# Reading a nanobody interface on precorrin-2 dehydrogenase

A helical glutamate, its charge sitting right beside a greasy methionine and leucine, is the most distinctive residue of this site on precorrin-2 dehydrogenase from Paenibacillus. The binder is a nanobody (VHH). All structures and outcomes here are computed predictions rather than measurements, so real binding may differ.

Target sequence: MEKNASNGYYPVALKMAGKRCLVAGGGKVAERKLMGLLEAGADRVVLISPAVTEAIQKLSDIGAIEWLPRACSVKSDLSGAWLVIAATNDRELNAAIAEEAERLGILSNIADDYERGSFITPSVIRKGRLLISVTATGASPVFAKAVSRELESRYGQRYADALERLNELRRLAQEKIEDRMLKEKVLRLAADECLTMKHSMGHAEDWLHRLIDRTKGGLQDEQQQQ

Starting nanobody: QLQLQESGPGLVKPSETLSLTCTVSGGSINMPVFYYGWIRQPPGKGLEWIGHILHNAISDYNPSLENRVTISVDTSKNQFSLKLSSVTAADTAVYYCARGLRKRPPLTKGDVRGQGTLVTVSS

Here is the predicted structure of the unmutated complex.
Amino acid sequence: MEKNASNGYYPVALKMAGKRCLVAGGGKVAERKLMGLLEAGADRVVLISPAVTEAIQKLSDIGAIEWLPRACSVKSDLSGAWLVIAATNDRELNAAIAEEAERLGILSNIADDYERGSFITPSVIRKGRLLISVTATGASPVFAKAVSRELESRYGQRYADALERLNELRRLAQEKIEDRMLKEKVLRLAADECLTMKHSMGHAEDWLHRLIDRTKGGLQDEQQQQ
Amino acid sequence: QLQLQESGPGLVKPSETLSLTCTVSGGSINMPVFYYGWIRQPPGKGLEWIGHILHNAISDYNPSLENRVTISVDTSKNQFSLKLSSVTAADTAVYYCARGLRKRPPLTKGDVRGQGTLVTVSS
């Protein structure tokens, strides 16, 4: 008997707004998973657990999530969920959630069993619009965490600020530059400036004008190479 | 108990930059479920959304203002700020900082709003 050893993972960034997410469990593991969903922008979260941490209670009190103070009912609670995270301290309940989610075609993460469920949650670094995720696909969580810490130290807050500037510049370039070749060169130069630690301290419109000038200056220099 | 307090000059000369800071007290700005930003009310008119920012610095602006506006966040100081460049008399308004839940837009209907500060653009 040959097992299918292909444990392929297709890396994706999921849009979470509007998606109904279910979290079963209320302990520290559930709290960590819940915070990951909220950081990703999940706005339709139901958490089901008899008891919760103080942090989860506070999120319920302010209306950020809905807390149902009871044990998850596998047969009735998964209906309509787009995604479920099973993070209870009851391994049999977590396994039952995984089985029902599979039957219903619901995305599932099983906190205490990496081999069950239909997706895993990598180590994540968020610096504004920059999202870096690291997984060793279960081979070594310690190794994946170490790589993540190295990347987080290398990619500091200034990249979040740079990406906000690049986003502003992209909108202006799309509005003000009709020539697609010029626009592409300008945007490439802007990104290169941000990556090499050289970026404008001024407004995005002034930055755009300087980038256009640099691009045209380079074209004039090339035309005069004779 | 969370409170928002606007601070900054009440008088700005035409063509200069309007600069305001909002200080958050009674809670942390570094929570992913909220977003923060600025709205204003010109004399005799309704509320106008200026823009908002998340704790991780992702921002979005009113298209009519986006070329002149920057909103910033400093989570270590529990503050966020507004800069509106090249102001004219049309920018005279009461400026409010505000918080909303990300799941319940828009910011003009947010759950916490400052008392407001009048900014007059005048020579």

Numbering runs sequentially along each chain and follows no antibody scheme. Each mutant is made from, and compared with, the best design so far, which I call the parent.

## 1. Methionine 31 to aspartate

Met31, in the binder's CDR1, only grazes the target's Leu59. Upon its substitution with aspartate, the complex is predicted to form far less readily. No reliable bound arrangement emerges, so there are no new contacts to inspect. A carboxylate is probably costly to strip of water so near a hydrophobic surface. Met31 stays.

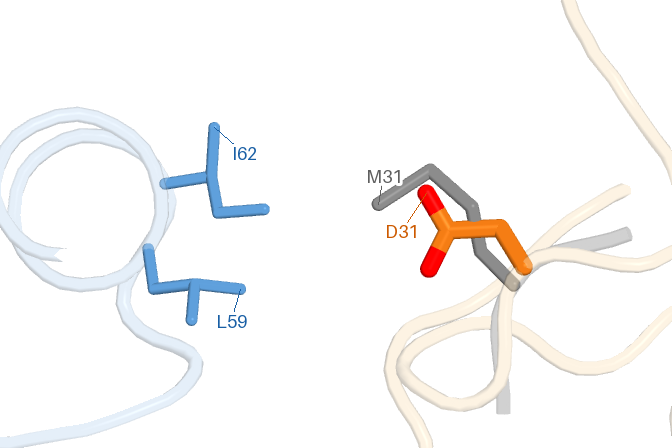
Methionine 31 to aspartate near target Leu59 and Ile62, with the old side chain gray, the new one orange and target residues blue. Here and below, any dashes link polar atoms that lie close in one sampled model; the description keeps to bonds found in a majority of the models.

## 2. Leucine 101 to arginine

Leu101 in CDR3 rests against the target's Ala64. Putting arginine here should make binding much weaker. The mutant cannot be placed on the target with any certainty. Alanine offers just a methyl group, which likely suits leucine better than a long, charged side chain in need of polar partners. The parent is kept.

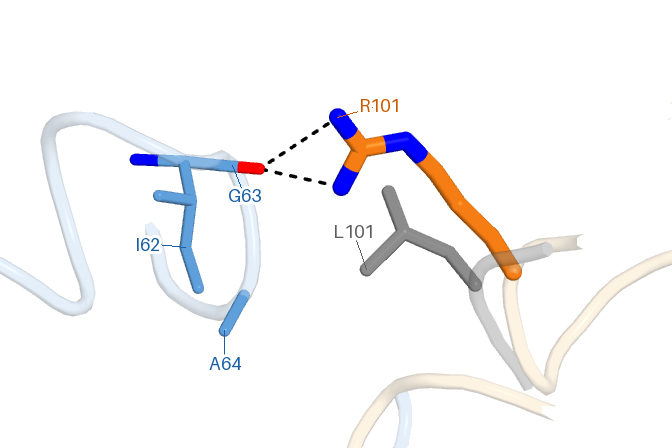
Leucine 101 to arginine, with target Ile62, Gly63 and Ala64.

## 3. Isoleucine 58 to leucine

Ile58 in CDR2 lies against the target loop at Gly128 and Arg129. Bearing leucine instead, the nanobody is predicted to bind more strongly, and this mutant becomes the parent.

Leu58 touches the same residues, and the gains appear elsewhere. Binder Asn56 now leans on target Arg126 and makes a backbone-to-backbone hydrogen bond with Gly128, while binder Glu66 settles against target Arg171. Moving the side-chain branch one carbon away from the backbone may let CDR2 fit the loop more closely.

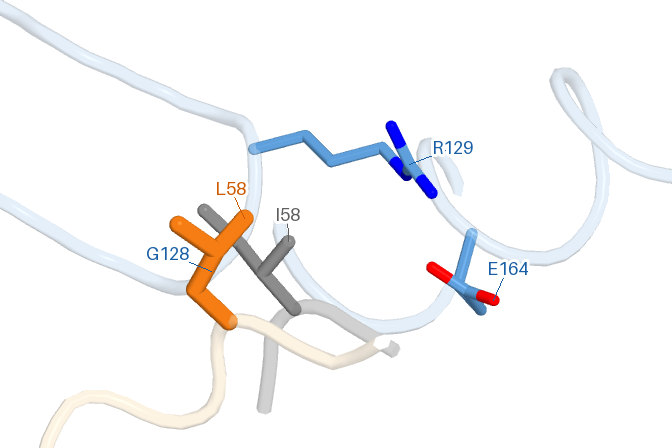
Isoleucine 58 to leucine, with target Gly128, Arg129 and Glu164.

## 4. Proline 32 to arginine

Pro32 in CDR1 nestles against Met35, Leu38 and Glu39 on a target helix. Following substitution with arginine, predicted affinity falls sharply relative to the parent, which is retained. No dependable binding mode is found. You might expect arginine to pair with Glu39, but a long, flexible chain is probably a poor replacement for a compact ring that also restrains the backbone.

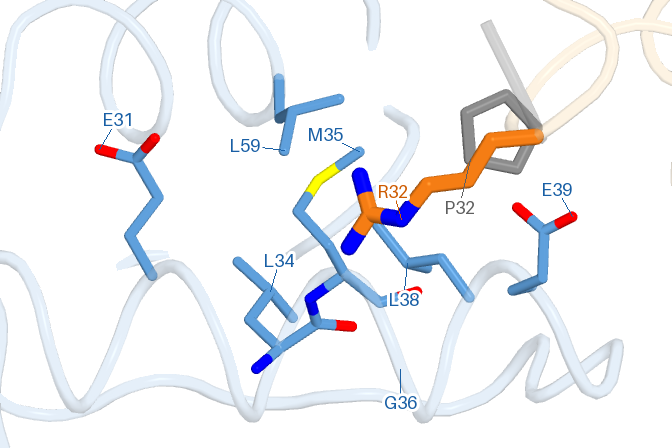
Proline 32 to arginine, overlaid on the parent's pose, with target residues including Met35, Leu38 and Glu39.

## 5. Proline 32 to tyrosine

The same binder proline, seated on target Met35, Leu38 and Glu39, now becomes tyrosine. With this substitution, the complex is expected to form much less readily. The binder's placement is again uncertain. Tyrosine has plenty of nonpolar surface and no charge, which suggests that proline's shape or rigidity is what counts. Pro32 stays.

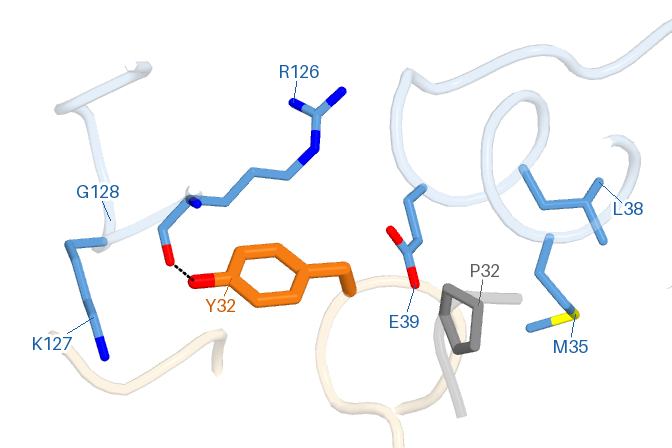
Proline 32 to tyrosine, with target Met35, Leu38, Glu39 and Arg126 through Gly128.

## 6. Phenylalanine 34 to tryptophan

Phe34 in CDR1 presses on the target's Ile62. Introducing tryptophan should tighten binding, and the substitution is carried forward alongside Leu58. Trp34 meets the same isoleucine without picking up new partners. My reading is that the broader indole covers this hydrophobic side chain more fully, although the contacts alone do not show why it helps.

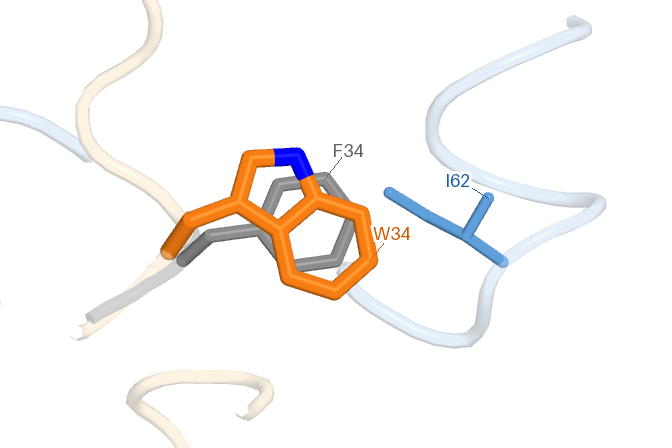
Phenylalanine 34 to tryptophan, with target Ile62.

## 7. Serine 59 to asparagine

Ser59 in CDR2 hydrogen-bonds to Glu164 on a target helix. With asparagine in its place, the nanobody is predicted to bind far less strongly, so serine is kept.

Asn59 has no consistent partner, and the binder moves on the target. Binder Asn56 now engages target Arg129 and Glu164 but gives up its backbone bond to Gly128. Binder Leu58 also leaves Gly128, and His55 loses its hydrogen bond to target Glu39. The short hydroxyl apparently meets Glu164 at a spacing that the longer amide cannot reproduce.

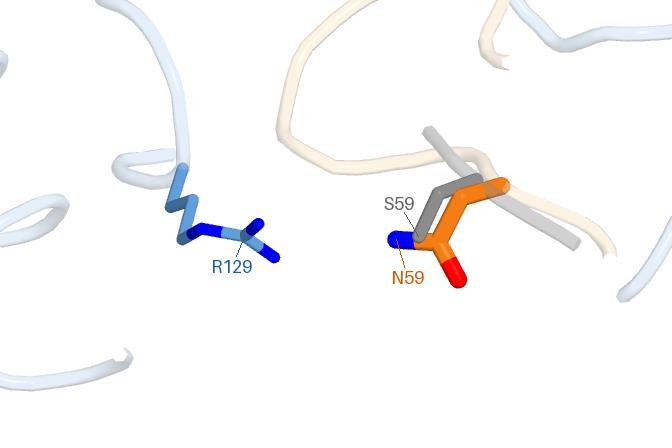
Serine 59 to asparagine, with the parent overlaid on the mutant's pose and target Arg129 drawn.

## 8. Tyrosine 35 to isoleucine

The binder's Tyr35, in CDR1, makes no lasting contact with the target. After substitution with isoleucine, predicted affinity increases over the parent's, and this mutant takes over as parent.

Ile35 has no stable target contact either, but binder Met31 now rests on the target's Met35. The effect is presumably indirect: a smaller, beta-branched residue may alter packing within the nanobody and so change how CDR1 is presented.

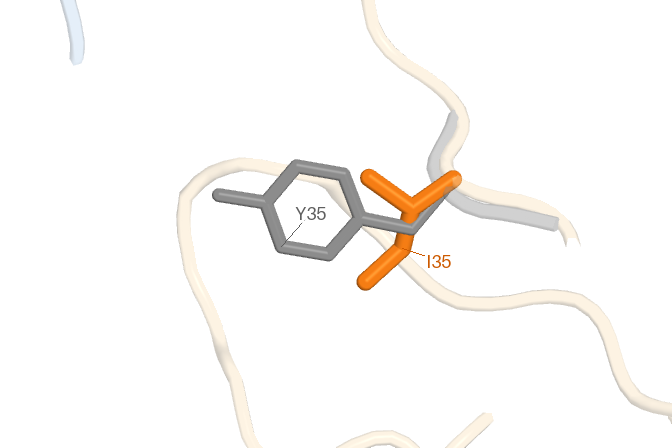
Tyrosine 35 to isoleucine, with no target residue near enough to draw.

## 9. Asparagine 56 to histidine

Asn56 in CDR2 touches target Arg126 and pairs its backbone with that of Gly128. Upon the change to histidine, the modelled complex forms far less readily, and the parent stands.

His56 preserves those interactions and even adds a hydrogen bond to the Arg126 backbone. However, binder Met31 parts from target Met35, and binder His55 loses its bond to Glu39. Accommodating the ring probably disturbs its neighbours at a cost greater than the local gain.

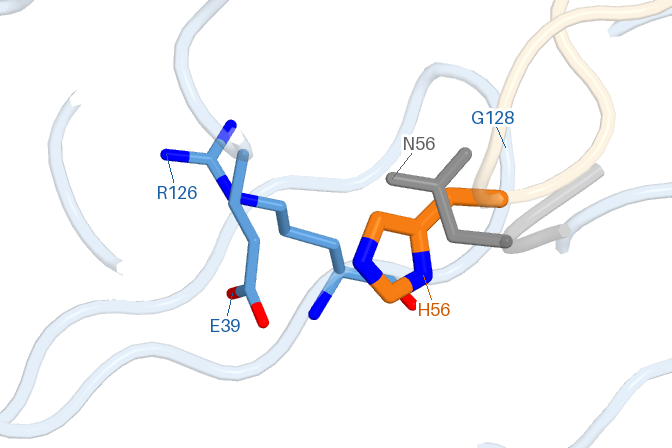
Asparagine 56 to histidine, with target Glu39, Arg126 and Gly128.

## 10. Proline 32 to isoleucine

Here isoleucine replaces the CDR1 proline that contacts target Met35, Leu38 and Glu39. This substitution should weaken binding greatly, and it is not kept.

Ile32 reaches the same residues, but the nanobody sits differently. Binder His55 touches target Glu39 without hydrogen-bonding to it, and binder Ala57 meets Gly128 while Asn56 loses its backbone bond there. Binder Met31 also comes off target Met35. Hydrophobicity alone seems insufficient, with proline's geometry likely keeping the surrounding contacts aligned.

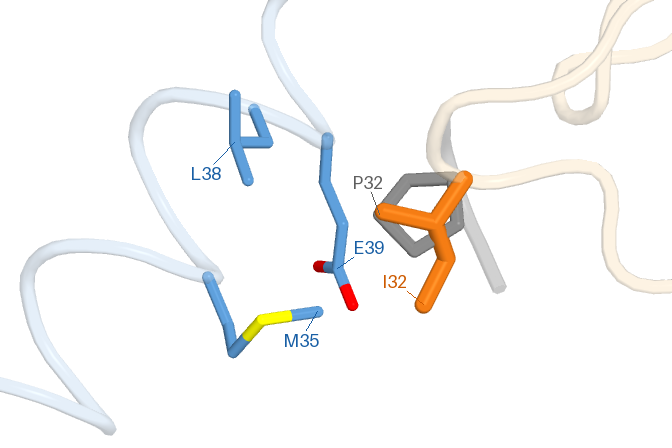
Proline 32 to isoleucine, with target Met35, Leu38 and Glu39.

## 11. Proline 32 to aspartate

In the parent, Pro32 still sits against the target helix at Met35, Leu38 and Glu39. Carrying aspartate there, the nanobody is expected to bind much less strongly. The prediction settles on no trustworthy orientation. Beyond the loss of the ring, a negative charge beside Glu39 and nonpolar side chains plausibly adds its own penalty. Proline is retained.

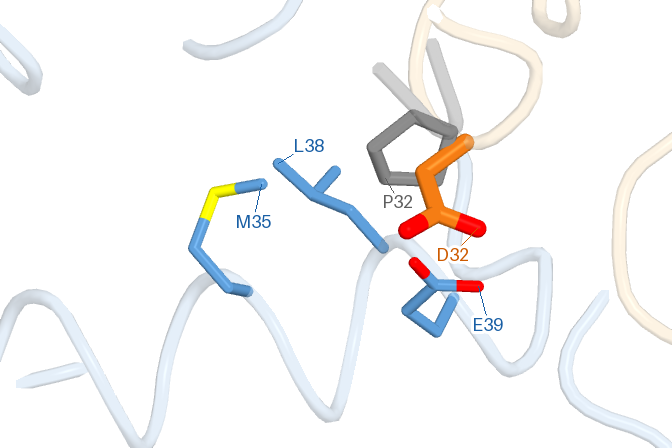
Proline 32 to aspartate, overlaid on the parent's pose, with target Met35, Leu38 and Glu39.

## 12. Arginine 104 to tyrosine

Arg104 in CDR3 just brushes the target's Gly63. Following substitution with tyrosine, computed affinity is roughly maintained, and the parent stays as it is. Tyr104 finds no persistent contact. Since trading a charge for an aromatic ring matters so little, this position probably lies outside the working interface.

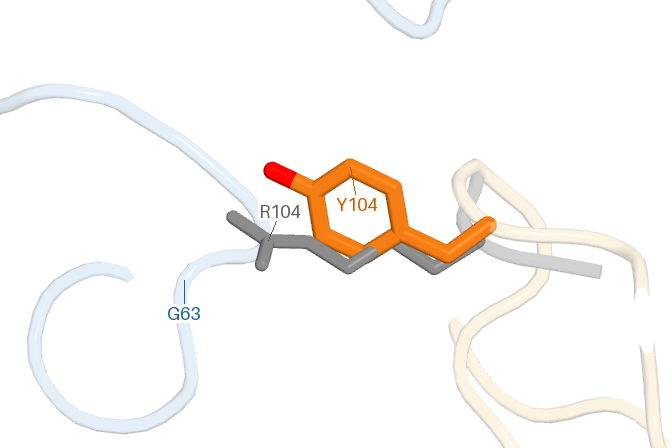
Arginine 104 to tyrosine, with target Gly63.

## 13. Leucine 101 to valine

In the current parent, Leu101 of CDR3 leans on target Ile62. Upon shortening it to valine, the complex is predicted to form less readily. Val101 no longer holds a target contact, although binder Val33 now touches Ile62. Valine is suitably nonpolar but seems to lack the reach, so leucine remains.

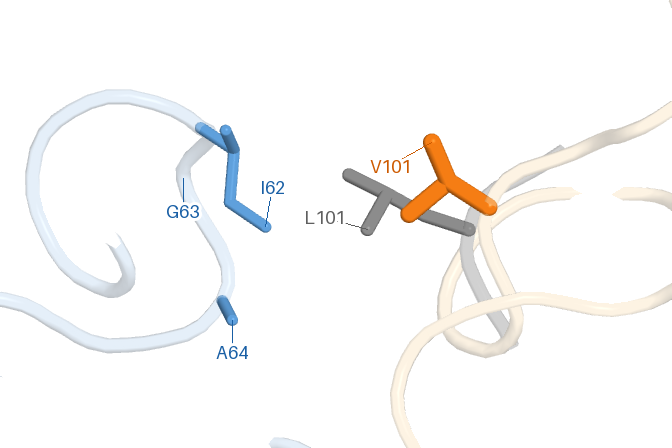
Leucine 101 to valine, with target Ile62, Gly63 and Ala64.

## 14. Leucine 58 to tyrosine

Leu58 in CDR2 covers target Gly128 and Arg129. Placing tyrosine here should leave binding about the same, and the parent keeps leucine.

Tyr58 maintains the packing and hydrogen-bonds to Arg129, as does the backbone of binder Ser59. These extra bonds may merely replace ones that the arginine would otherwise make with water, giving little net benefit.

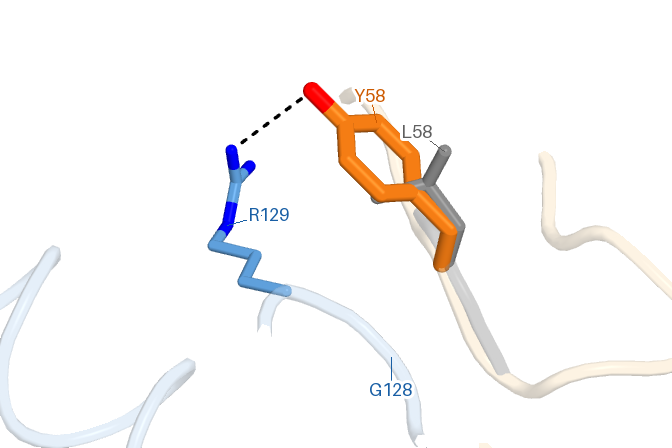
Leucine 58 to tyrosine, with target Gly128 and Arg129.

## 15. Leucine 58 to isoleucine

This substitution returns binder Leu58, lying on target Gly128 and Arg129, to the starting residue. Bearing isoleucine, the nanobody is predicted to bind less strongly, so Leu58 stays.

Ile58 has the same partners, but the backbone bond between binder Asn56 and target Gly128 disappears, mirroring mutant 3. Leucine and tyrosine fare alike despite their different sizes, which points to isoleucine's beta branch as the likely problem.

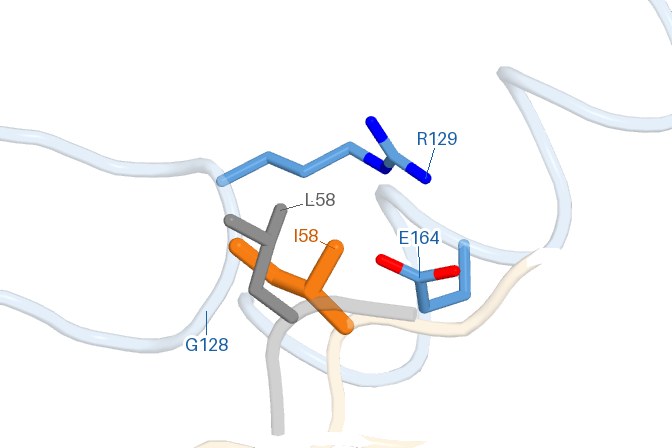
Leucine 58 to isoleucine, with target Gly128, Arg129 and Glu164.

## 16. Histidine 55 to lysine

His55 in CDR2 hydrogen-bonds to the target's Glu39. With lysine substituted, predicted affinity drops far below that of the parent, which is kept.

Lys55 does form a salt bridge with Glu39, while binder Met31 loses touch with target Met35. Those changes hardly explain so large a drop. Possibly the compact imidazole provides a fit that flexible lysine cannot, even with a complementary charge.

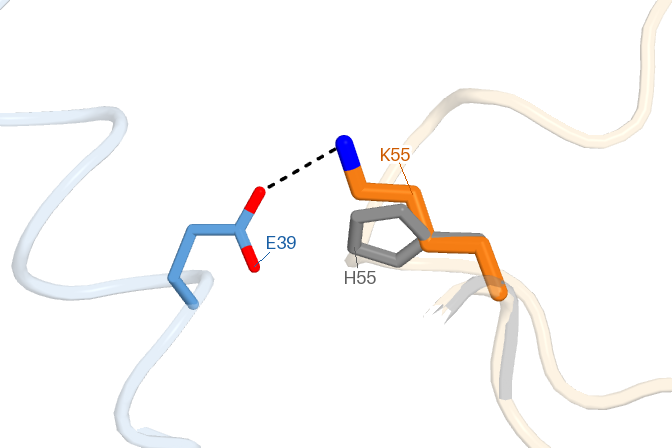
Histidine 55 to lysine, with target Glu39.

## The resulting design and what the target wants

The best design of the series is mutant 8, which combines isoleucine 58 to leucine, phenylalanine 34 to tryptophan and tyrosine 35 to isoleucine. It is predicted to bind far better than the starting nanobody, and its interface is modelled with confidence.

Final sequence: QLQLQESGPGLVKPSETLSLTCTVSGGSINMPVWIYGWIRQPPGKGLEWIGHILHNALSDYNPSLENRVTISVDTSKNQFSLKLSSVTAADTAVYYCARGLRKRPPLTKGDVRGQGTLVTVSS

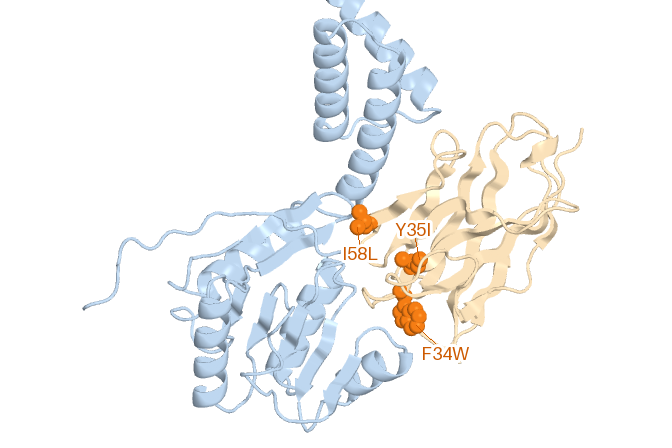
The whole final complex, with the target pale blue, the binder pale orange and the substituted Trp34, Ile35 and Leu58 side chains as orange spheres.

Against the target's hydrophobic patch of Met35, Leu38, Leu59, Ile62 and Ala64, the predictions favor well-fitted nonpolar residues on the binder. That means methionine at 31, proline at 32, a broad aromatic such as tryptophan at 34 and leucine's reach at 101. Behind them, isoleucine is preferred to tyrosine at 35.

In CDR2, they favor His55 for target Glu39, Asn56 for Arg126 and the Gly128 backbone, and a small hydroxyl at 59 for Glu164. Position 58 does best with leucine or tyrosine, neither of which is beta-branched.

Other binder contacts in the final model are untested by substitution. Val33 joins the hydrophobic patch, Arg102 bonds to the target backbone at Leu38 and Glu39, and Lys103 meets Asp43, Gly63 and Ala64. From the framework, Glu66 forms a salt bridge with target Arg171 and Ser85 hydrogen-bonds to His203.

The predictions argue against putting charge at binder positions 31, 32 or 101, giving up the proline, shortening Leu101, or enlarging Asn56 or Ser59. They also disfavor trading His55 for lysine: on this surface, keeping the existing fit appears to be worth more than adding a salt bridge or hydrogen bond.